# Refining a minibinder against PhoU

The target was the phosphate-specific transport system accessory protein PhoU, from Gammaproteobacteria.

Target sequence: MDNLNLNKHISGQFNAELEYIRTQVMTMGGLVEQQLSDAITAMHNQDSELAKRVIDGDKQVNMMEVAIDEACVRIIAKRQPTASDLRLVMAIIKTIAELGAYR

Starting minibinder: DDDDDDDDSRRDILIDVIRPVRGILRNADDDDNPELADRLRRKLAELEEVLPEVEEEDNEVLEGVLRALIRYAKVVIIARRIFSGAQ

Modelled complex:
């Protein structure tokens, strides 16, 4: 009863797509946080077996990241380029480039 | 020459990535969802305390840390951009 606020007149399809991405981002965040914690623990304890599990798990997280990136770009392209939408897309692209591949 | 250069390079790469990740975290206080950034900030502090103790034989571990750090930073940025459009 208390959720009939400001999201009421945003396009229902757009709002549903944002909620999907929000859920996936939060899910990926939890998985990656656990992987980072495990990697730091493995580094501290010199635990090569734990490190291998972290590296093996990276593939699934990478697939999820790609799906999130594609959904973000699709949402912004769908709305036509407003200054805010363009800034968001540019920020995502710039962040990927600045963090670079670990390579 | 081959082994030593590779080990130093991986540690140096990790150190170099920490800097821009910190830059991302400095802006996180403006987000609707600061929880992810706060957690990453704490993990960065933990990483910086441990990193000086790491030897070159931990290359698999350093690779794992680097991958996870980049992924987590990307999650924080995406969450900030998607959910903080009200500001």
């Amino acid at each position: 009863m208390d959720n009939l606020n400001l999201n009421k007149h945003i396009s229902g399809q757009f709002n549903a797509e944002l909620e999907y991405i929000r859920t996936q981002v939060m899910t990926m965040g939890g998985l990656v946080e656990q992987q980072l914690s495990d990697a730091i623990t493995a580094m501290h304890n010199q635990d090569s077996e734990l490190a291998k599990r972290v590296i093996d798990g990276d593939k699934q997280v990478n697939m999820m990241e790609v799906a999130i990136d594609e959904a973000c770009v699709r949402i912004i392209a769908k709305r036509q380029p407003t200054a805010s939408d363009l800034r968001l897309v540019m920020a995502i692209i710039k962040t990927i480039a600045e963090l670079g591949a670990y390579r | 020459d081959d082994d030593d250069d590779d080990d130093d390079s991986r540690r140096d790469i990790l150190i170099d990535v920490i800097r821009p990740v910190r830059g991302i975290l400095r802006n996180a206080d403006d987000d609707d969802n600061p929880e992810l950034a706060d957690r990453l900030r704490r993990k960065l502090a933990e990483l910086e305390e441990v990193l000086p103790e790491v030897e070159e034989e931990d290359n698999e571990v350093l690779e794992g840390v680097l991958r996870a750090l980049i992924r987590y930073a990307k999650v924080v940025i995406i969450a900030r951009r998607i959910f903080s459009g009200a500001q």

All structures and binding effects described here came from computation rather than experiment.

## Round 1: V75Y

V75Y was predicted to improve binding greatly, and the variant became the working design. On the binder's third helix, V75 had rested against target V25, M28 and G29. Tyrosine kept V25 and G29 and exchanged M28 for V32. Glycine has no side chain, so G29 probably left room for a broad ring to lie between the valines.

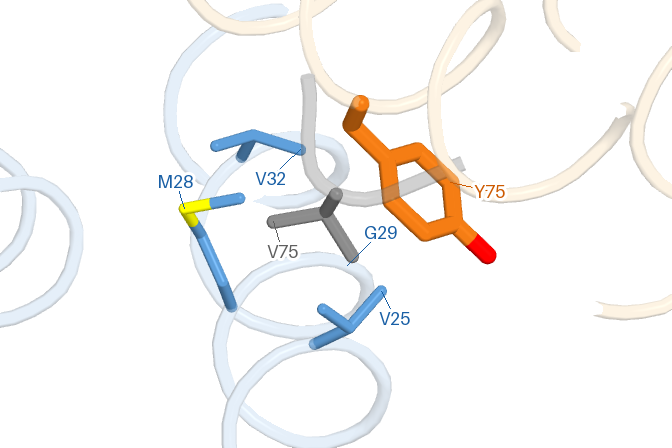
V75Y beside target V25, M28, G29 and V32, with the old side chain in gray, the new one in orange and target residues in blue. In every panel, a dashed line is a polar contact in that particular model; the text follows the consensus of the predictions, so the two can differ.

## Round 2: K43N and V50F

With K43N and V50F, both in the second helix, the design ranked lower and was set aside. Binder K43 had reached target S37 and I40, whereas the shorter asparagine met only L36. F50 retained the valine's contact with target M43 and added H44. Elsewhere, binder R71 lost its salt bridge to target E65. The lost contacts may have outweighed the new ones, though neither substitution was tested alone.

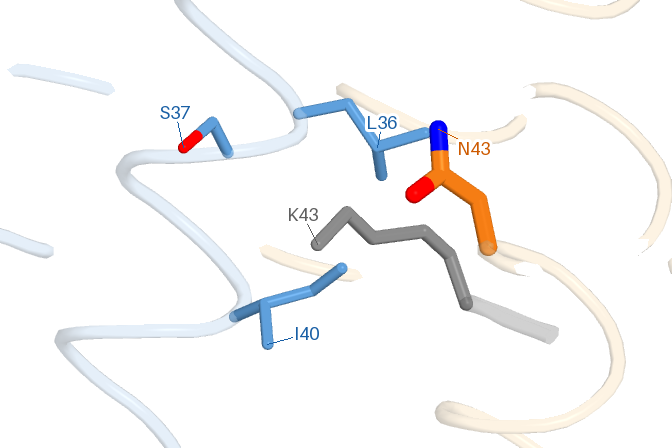
K43N with target L36, S37 and I40.

## Round 3: R71I

R71I was expected to give a weaker binder and was not kept. The arginine, in the third helix, had lain along target V32, V61, N62 and E65 and formed salt bridges with D58 and E65. Isoleucine touched target V32, Q35 and V61 but could not pair with an acid, and the binder shifted on the target. This site appeared to need a positive tip as well as a nonpolar stem.

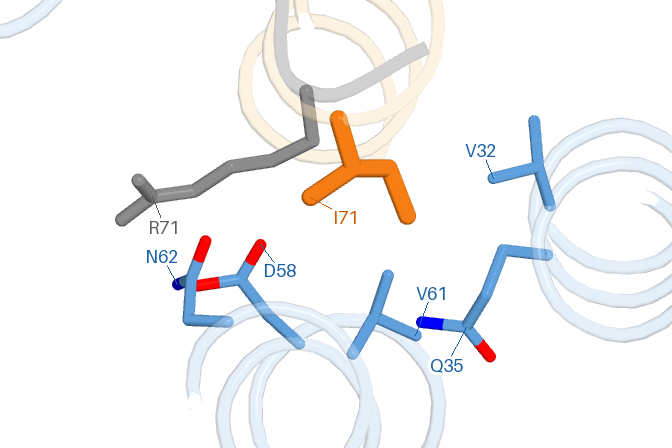
R71I with target V32, Q35, D58, V61 and N62, the old binder superimposed on the new pose.

## Round 4: Y75L and F83W

Combining Y75L with F83W was predicted to impair binding severely, so the working design stood. Binder Y75 had covered target V25, G29 and V32, while F83, near the end of the same helix, had touched M26. The variant could not be placed reliably on the target. Leucine may have covered its patch poorly, or tryptophan may have been too bulky.

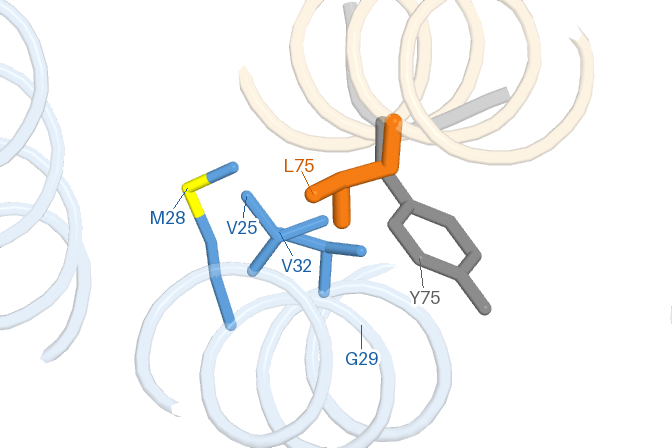
Y75L with target V25, M28, G29 and V32, the variant overlaid on the earlier pose.

## Round 5: L47H and Y75F

The variant carrying L47H and Y75F ranked far lower and was discarded. No dependable binding arrangement emerged. In the second helix, L47 had nestled against target I40 and M43, a greasy surface likely to suit histidine less well. Y75F removed only the hydroxyl from the ring lying over target V25, G29 and V32, but this paired change could not show whether that hydroxyl mattered.

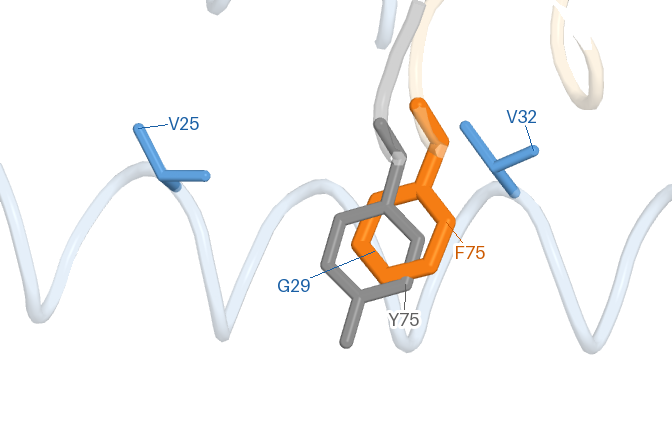
Y75F with target V25, G29 and V32.

## Round 6: K74W

K74W was expected to hurt, and the lysine stayed. From the third helix, it had formed a salt bridge with target E65 while lying against T95 and L99. Tryptophan touched target E65 and I96 instead, and binder R67 lost contact with target I55. A large neutral ring apparently could not replace a flexible chain that both packed and supplied a charge.

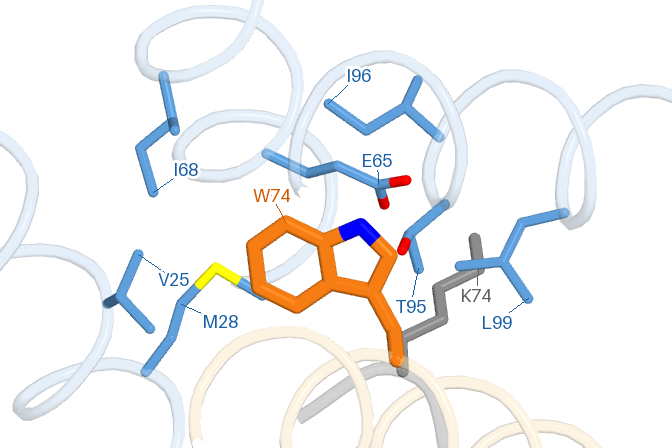
K74W among target V25, M28, E65, I68, T95, I96 and L99.

## Round 7: V65I and R81Y

V65I together with R81Y was expected to make a much weaker binder, and both were dropped. These third-helix residues had served distant patches, V65 meeting target A39 and M43, and R81 meeting target A91. The variant's position on the target was uncertain. An extra methylene at one site or a rigid ring at the other might have caused crowding, but there were no trustworthy contacts to tell.

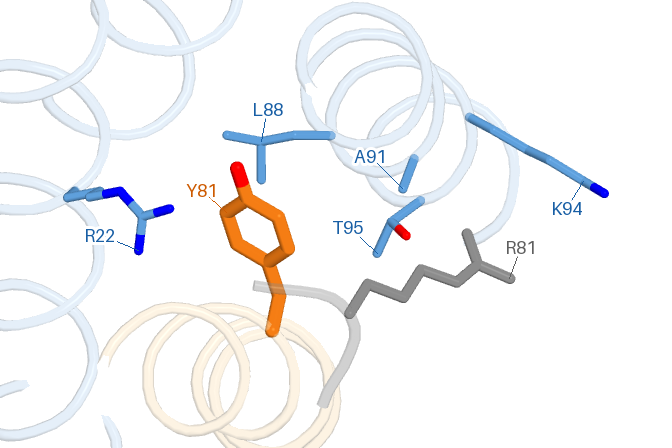
R81Y with target R22, L88, A91, K94 and T95, the variant overlaid on the earlier pose.

## Round 8: L69F and K74W

When L69F accompanied K74W, the modelled interface deteriorated sharply, and the pair was rejected. Binder position 69, in the third helix, only grazed target L36 with either side chain. W74 touched target M28 and E65, again without the salt bridge. Binder E46 and E60 also lost their respective contacts with target I40 and K52. The drop exceeded that for K74W alone, suggesting that phenylalanine added a cost, perhaps by disturbing the binder's own packing.

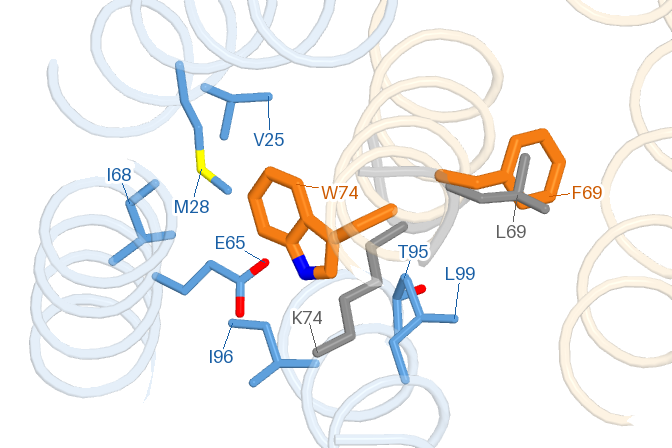
K74W and L69F, shown with target V25, M28, E65, I68, T95, I96 and L99.

## Round 9: E46D and I70V

E46D and I70V were jointly predicted to impair binding heavily and went no further. Each shortened a side chain by one carbon. In the second helix, E46 had touched target I40, and in the third, I70 had reached target L99, Y102 and R103. The model found no convincing placement for the variant. Lost reach was a plausible cause, although the responsible position remained unknown.

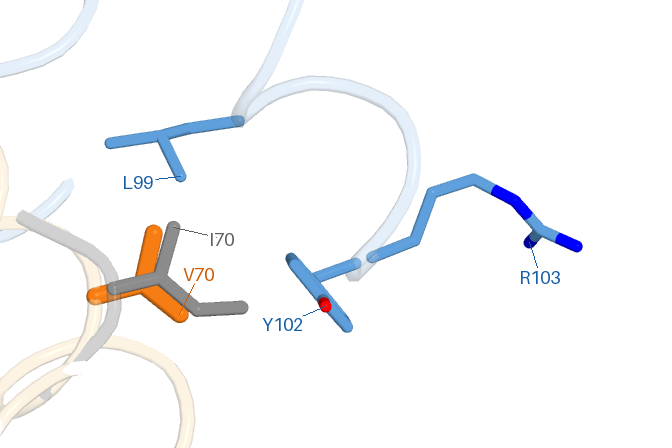
I70V with target L99, Y102 and R103, the variant overlaid on the earlier pose.

## Round 10: V54N and Y72F

With V54N and Y72F the modelled interface improved, and both entered the working design. Binder position 54, in the loop before the third helix, stayed against target M43. On that helix, F72 kept the tyrosine's contact with target L36 and added V32, a nonpolar pair that plausibly suited a ring without a hydroxyl. Hydrogen bonds also appeared from binder D58 to target S48 and from binder R71 to target Q35. Either substitution could have driven the gain.

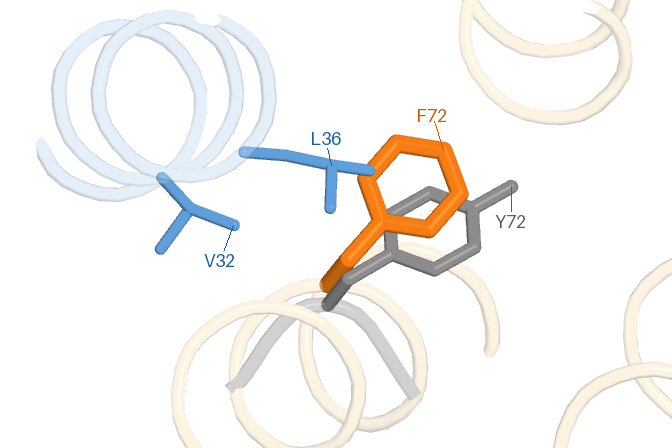
Y72F with target V32 and L36.

## Round 11: L69I and I77T

L69I plus I77T, both in the third helix, ranked lower and was not adopted. Binder position 69 still only brushed target L36, while T77 sat more closely against target T95 than the isoleucine had. These contacts did not explain the decline. Both new residues branch at the beta carbon and favor helices less than those they replaced, which may have contributed.

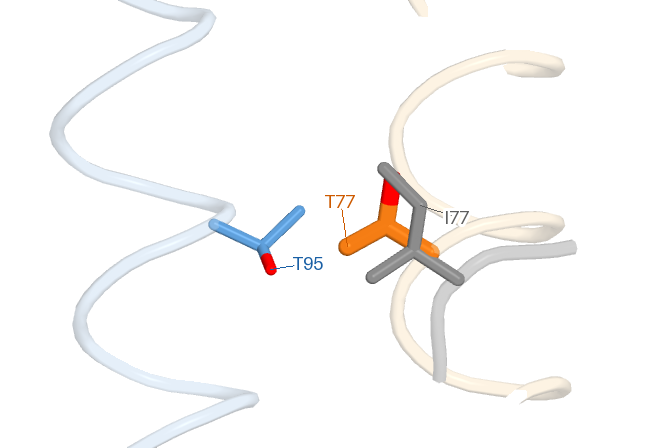
I77T beside target T95.

## Round 12: N54D and Y75S

N54D with Y75S was expected to hurt badly, leaving the working design unchanged. The variant lacked a credible bound arrangement. Aspartate introduced a charge where the binder's loop had touched target M43, and serine removed the ring that had covered target V25 and G29. The damage was consistent with the value of tyrosine seen in round 1, though the loop change may have shared the blame.

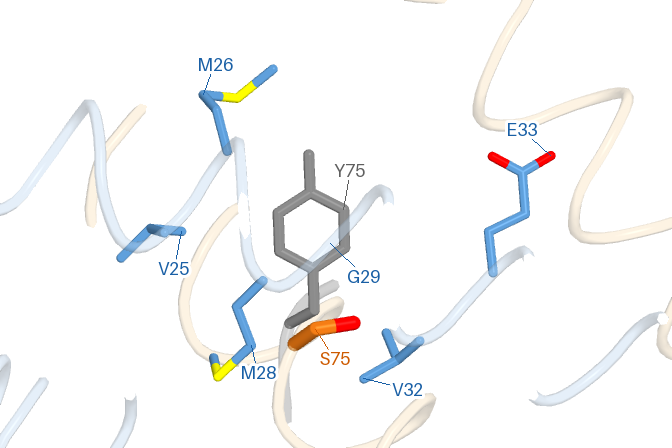
Y75S with target V25, M26, M28, G29, V32 and E33.

## Round 13: L40F and E53Q

The modelled interface deteriorated markedly with L40F and E53Q, and neither was retained. In the second helix, L40 had leaned on target E33, but phenylalanine made no lasting contact with the target. Loop position 53 made none as either glutamate or glutamine. A new hydrogen bond from binder R81 to target T95 did not compensate. So small a contact change hardly explained so large a decline.

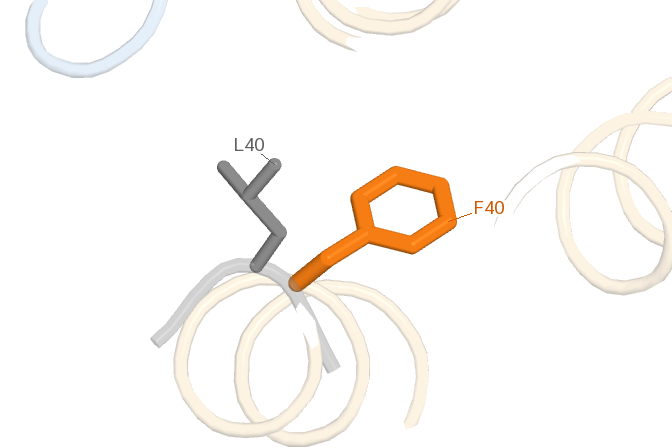
L40F, the old binder superimposed on the new pose, with no target residue near enough to draw.

## Round 14: R81L and I82L

R81L and I82L together were predicted to improve binding and were carried forward. Near the end of the third helix, L81 kept the arginine's contact with target A91 and added I92. L82 preserved the isoleucine's contacts with target R22, V25 and L88 and extended to I21 and I92. Binder I78 also gained target I96. The leucines probably fitted this largely hydrophobic patch more fully, though their separate contributions were unknown.

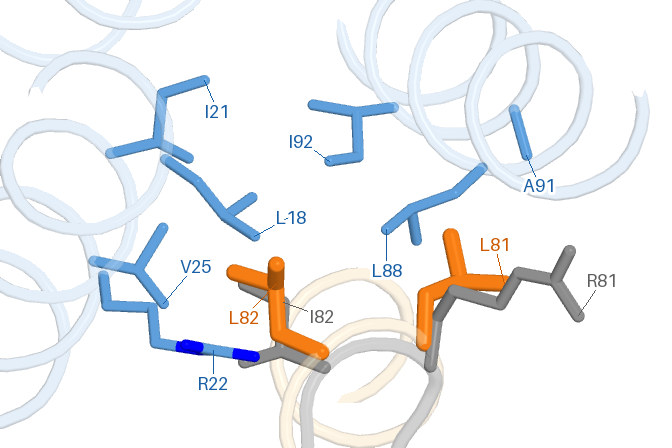
I82L and R81L with target L18, I21, R22, V25, L88, A91 and I92.

## Round 15: V17I and V61F

V17I combined with V61F was expected to yield a far weaker binder and was abandoned. In the first helix, I17 reached target Y102, where valine had made no consistent contact. In the third, F61 kept target M43 and A51 and added A39, A42, V54 and I55. However, binder L40, E60 and E63 lost target E33, K52 and I55, respectively. The ring may have wedged neighboring surfaces apart, so that wider local contact came at the expense of overall fit.

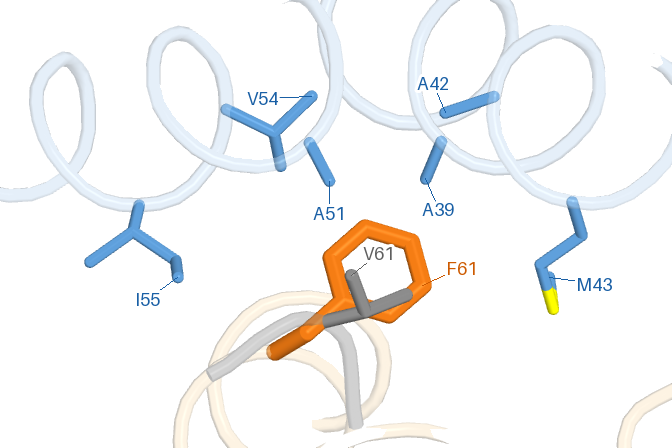
V61F with target A39, A42, M43, A51, V54 and I55, the old binder superimposed on the new pose.

## Round 16: L62Y and I77R

With L62Y and I77R, both in the third helix, the variant ranked higher and became the working design. Binder L62 had just skimmed target M43, and tyrosine made no persistent target contact. R77 lay against target T95, as isoleucine had. Nearby, binder K74 gained a hydrogen bond to the backbone of target I96, and F72 regained target V32, while I78 lost target I92 and I96. The contacts offered no clear explanation, and the benefit may have been indirect.

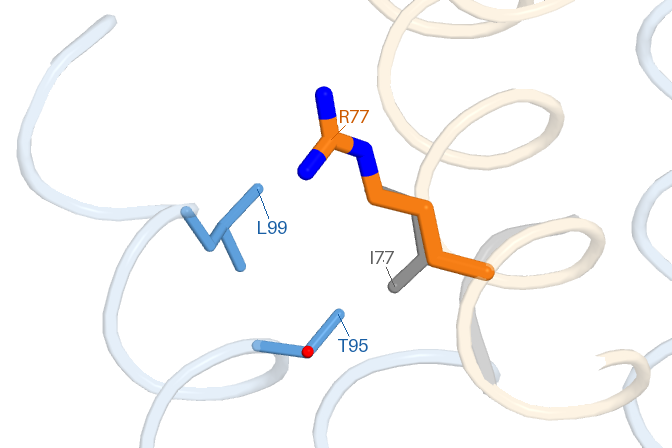
I77R with target T95 and L99.

## What the predictions favored

The best design was that of round 16, which ranked far above the start and had a confidently predicted interface. It carried V54N, L62Y, Y72F, V75Y, I77R, R81L and I82L.

Final sequence: DDDDDDDDSRRDILIDVIRPVRGILRNADDDDNPELADRLRRKLAELEEVLPENEEEDNEVYEGVLRALIRFAKYVRIARLLFSGAQ

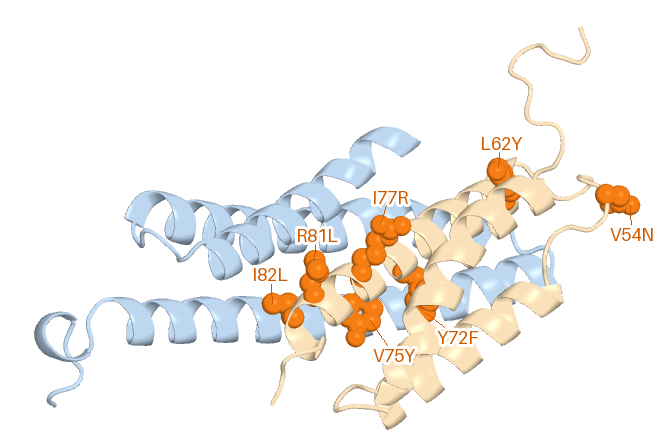
The final complex, with the target in pale blue, the binder in pale orange and side chains that differ from the start as orange spheres.

The predictions favored a binder whose third helix combined nonpolar packing with well-placed positive charges. The clearest gain came from tyrosine at binder position 75, over target V25 and G29. The favored design also placed F72 against target V32 and L36, and leucines at 81 and 82 on the patch around target I21, V25, A91 and I92. Binder R71 and K74 finished paired with target D58 and E65, respectively, and replacing either with a hydrophobic residue was predicted to hurt.

Aliphatic side chains supplied much of the remaining support, with binder L47, V50, V61 and V65 around target I40 and M43, and binder I70 against target L99 and Y102. Evidence there came only from paired substitutions, but it favored preserving their size and nonpolar character.

The predictions argued against giving up Y75, removing the charges at 71 and 74, or adding bulk merely to touch more of the target. Variants with phenylalanine at binder position 40, 50, 61 or 69 all ranked lower, each alongside another substitution.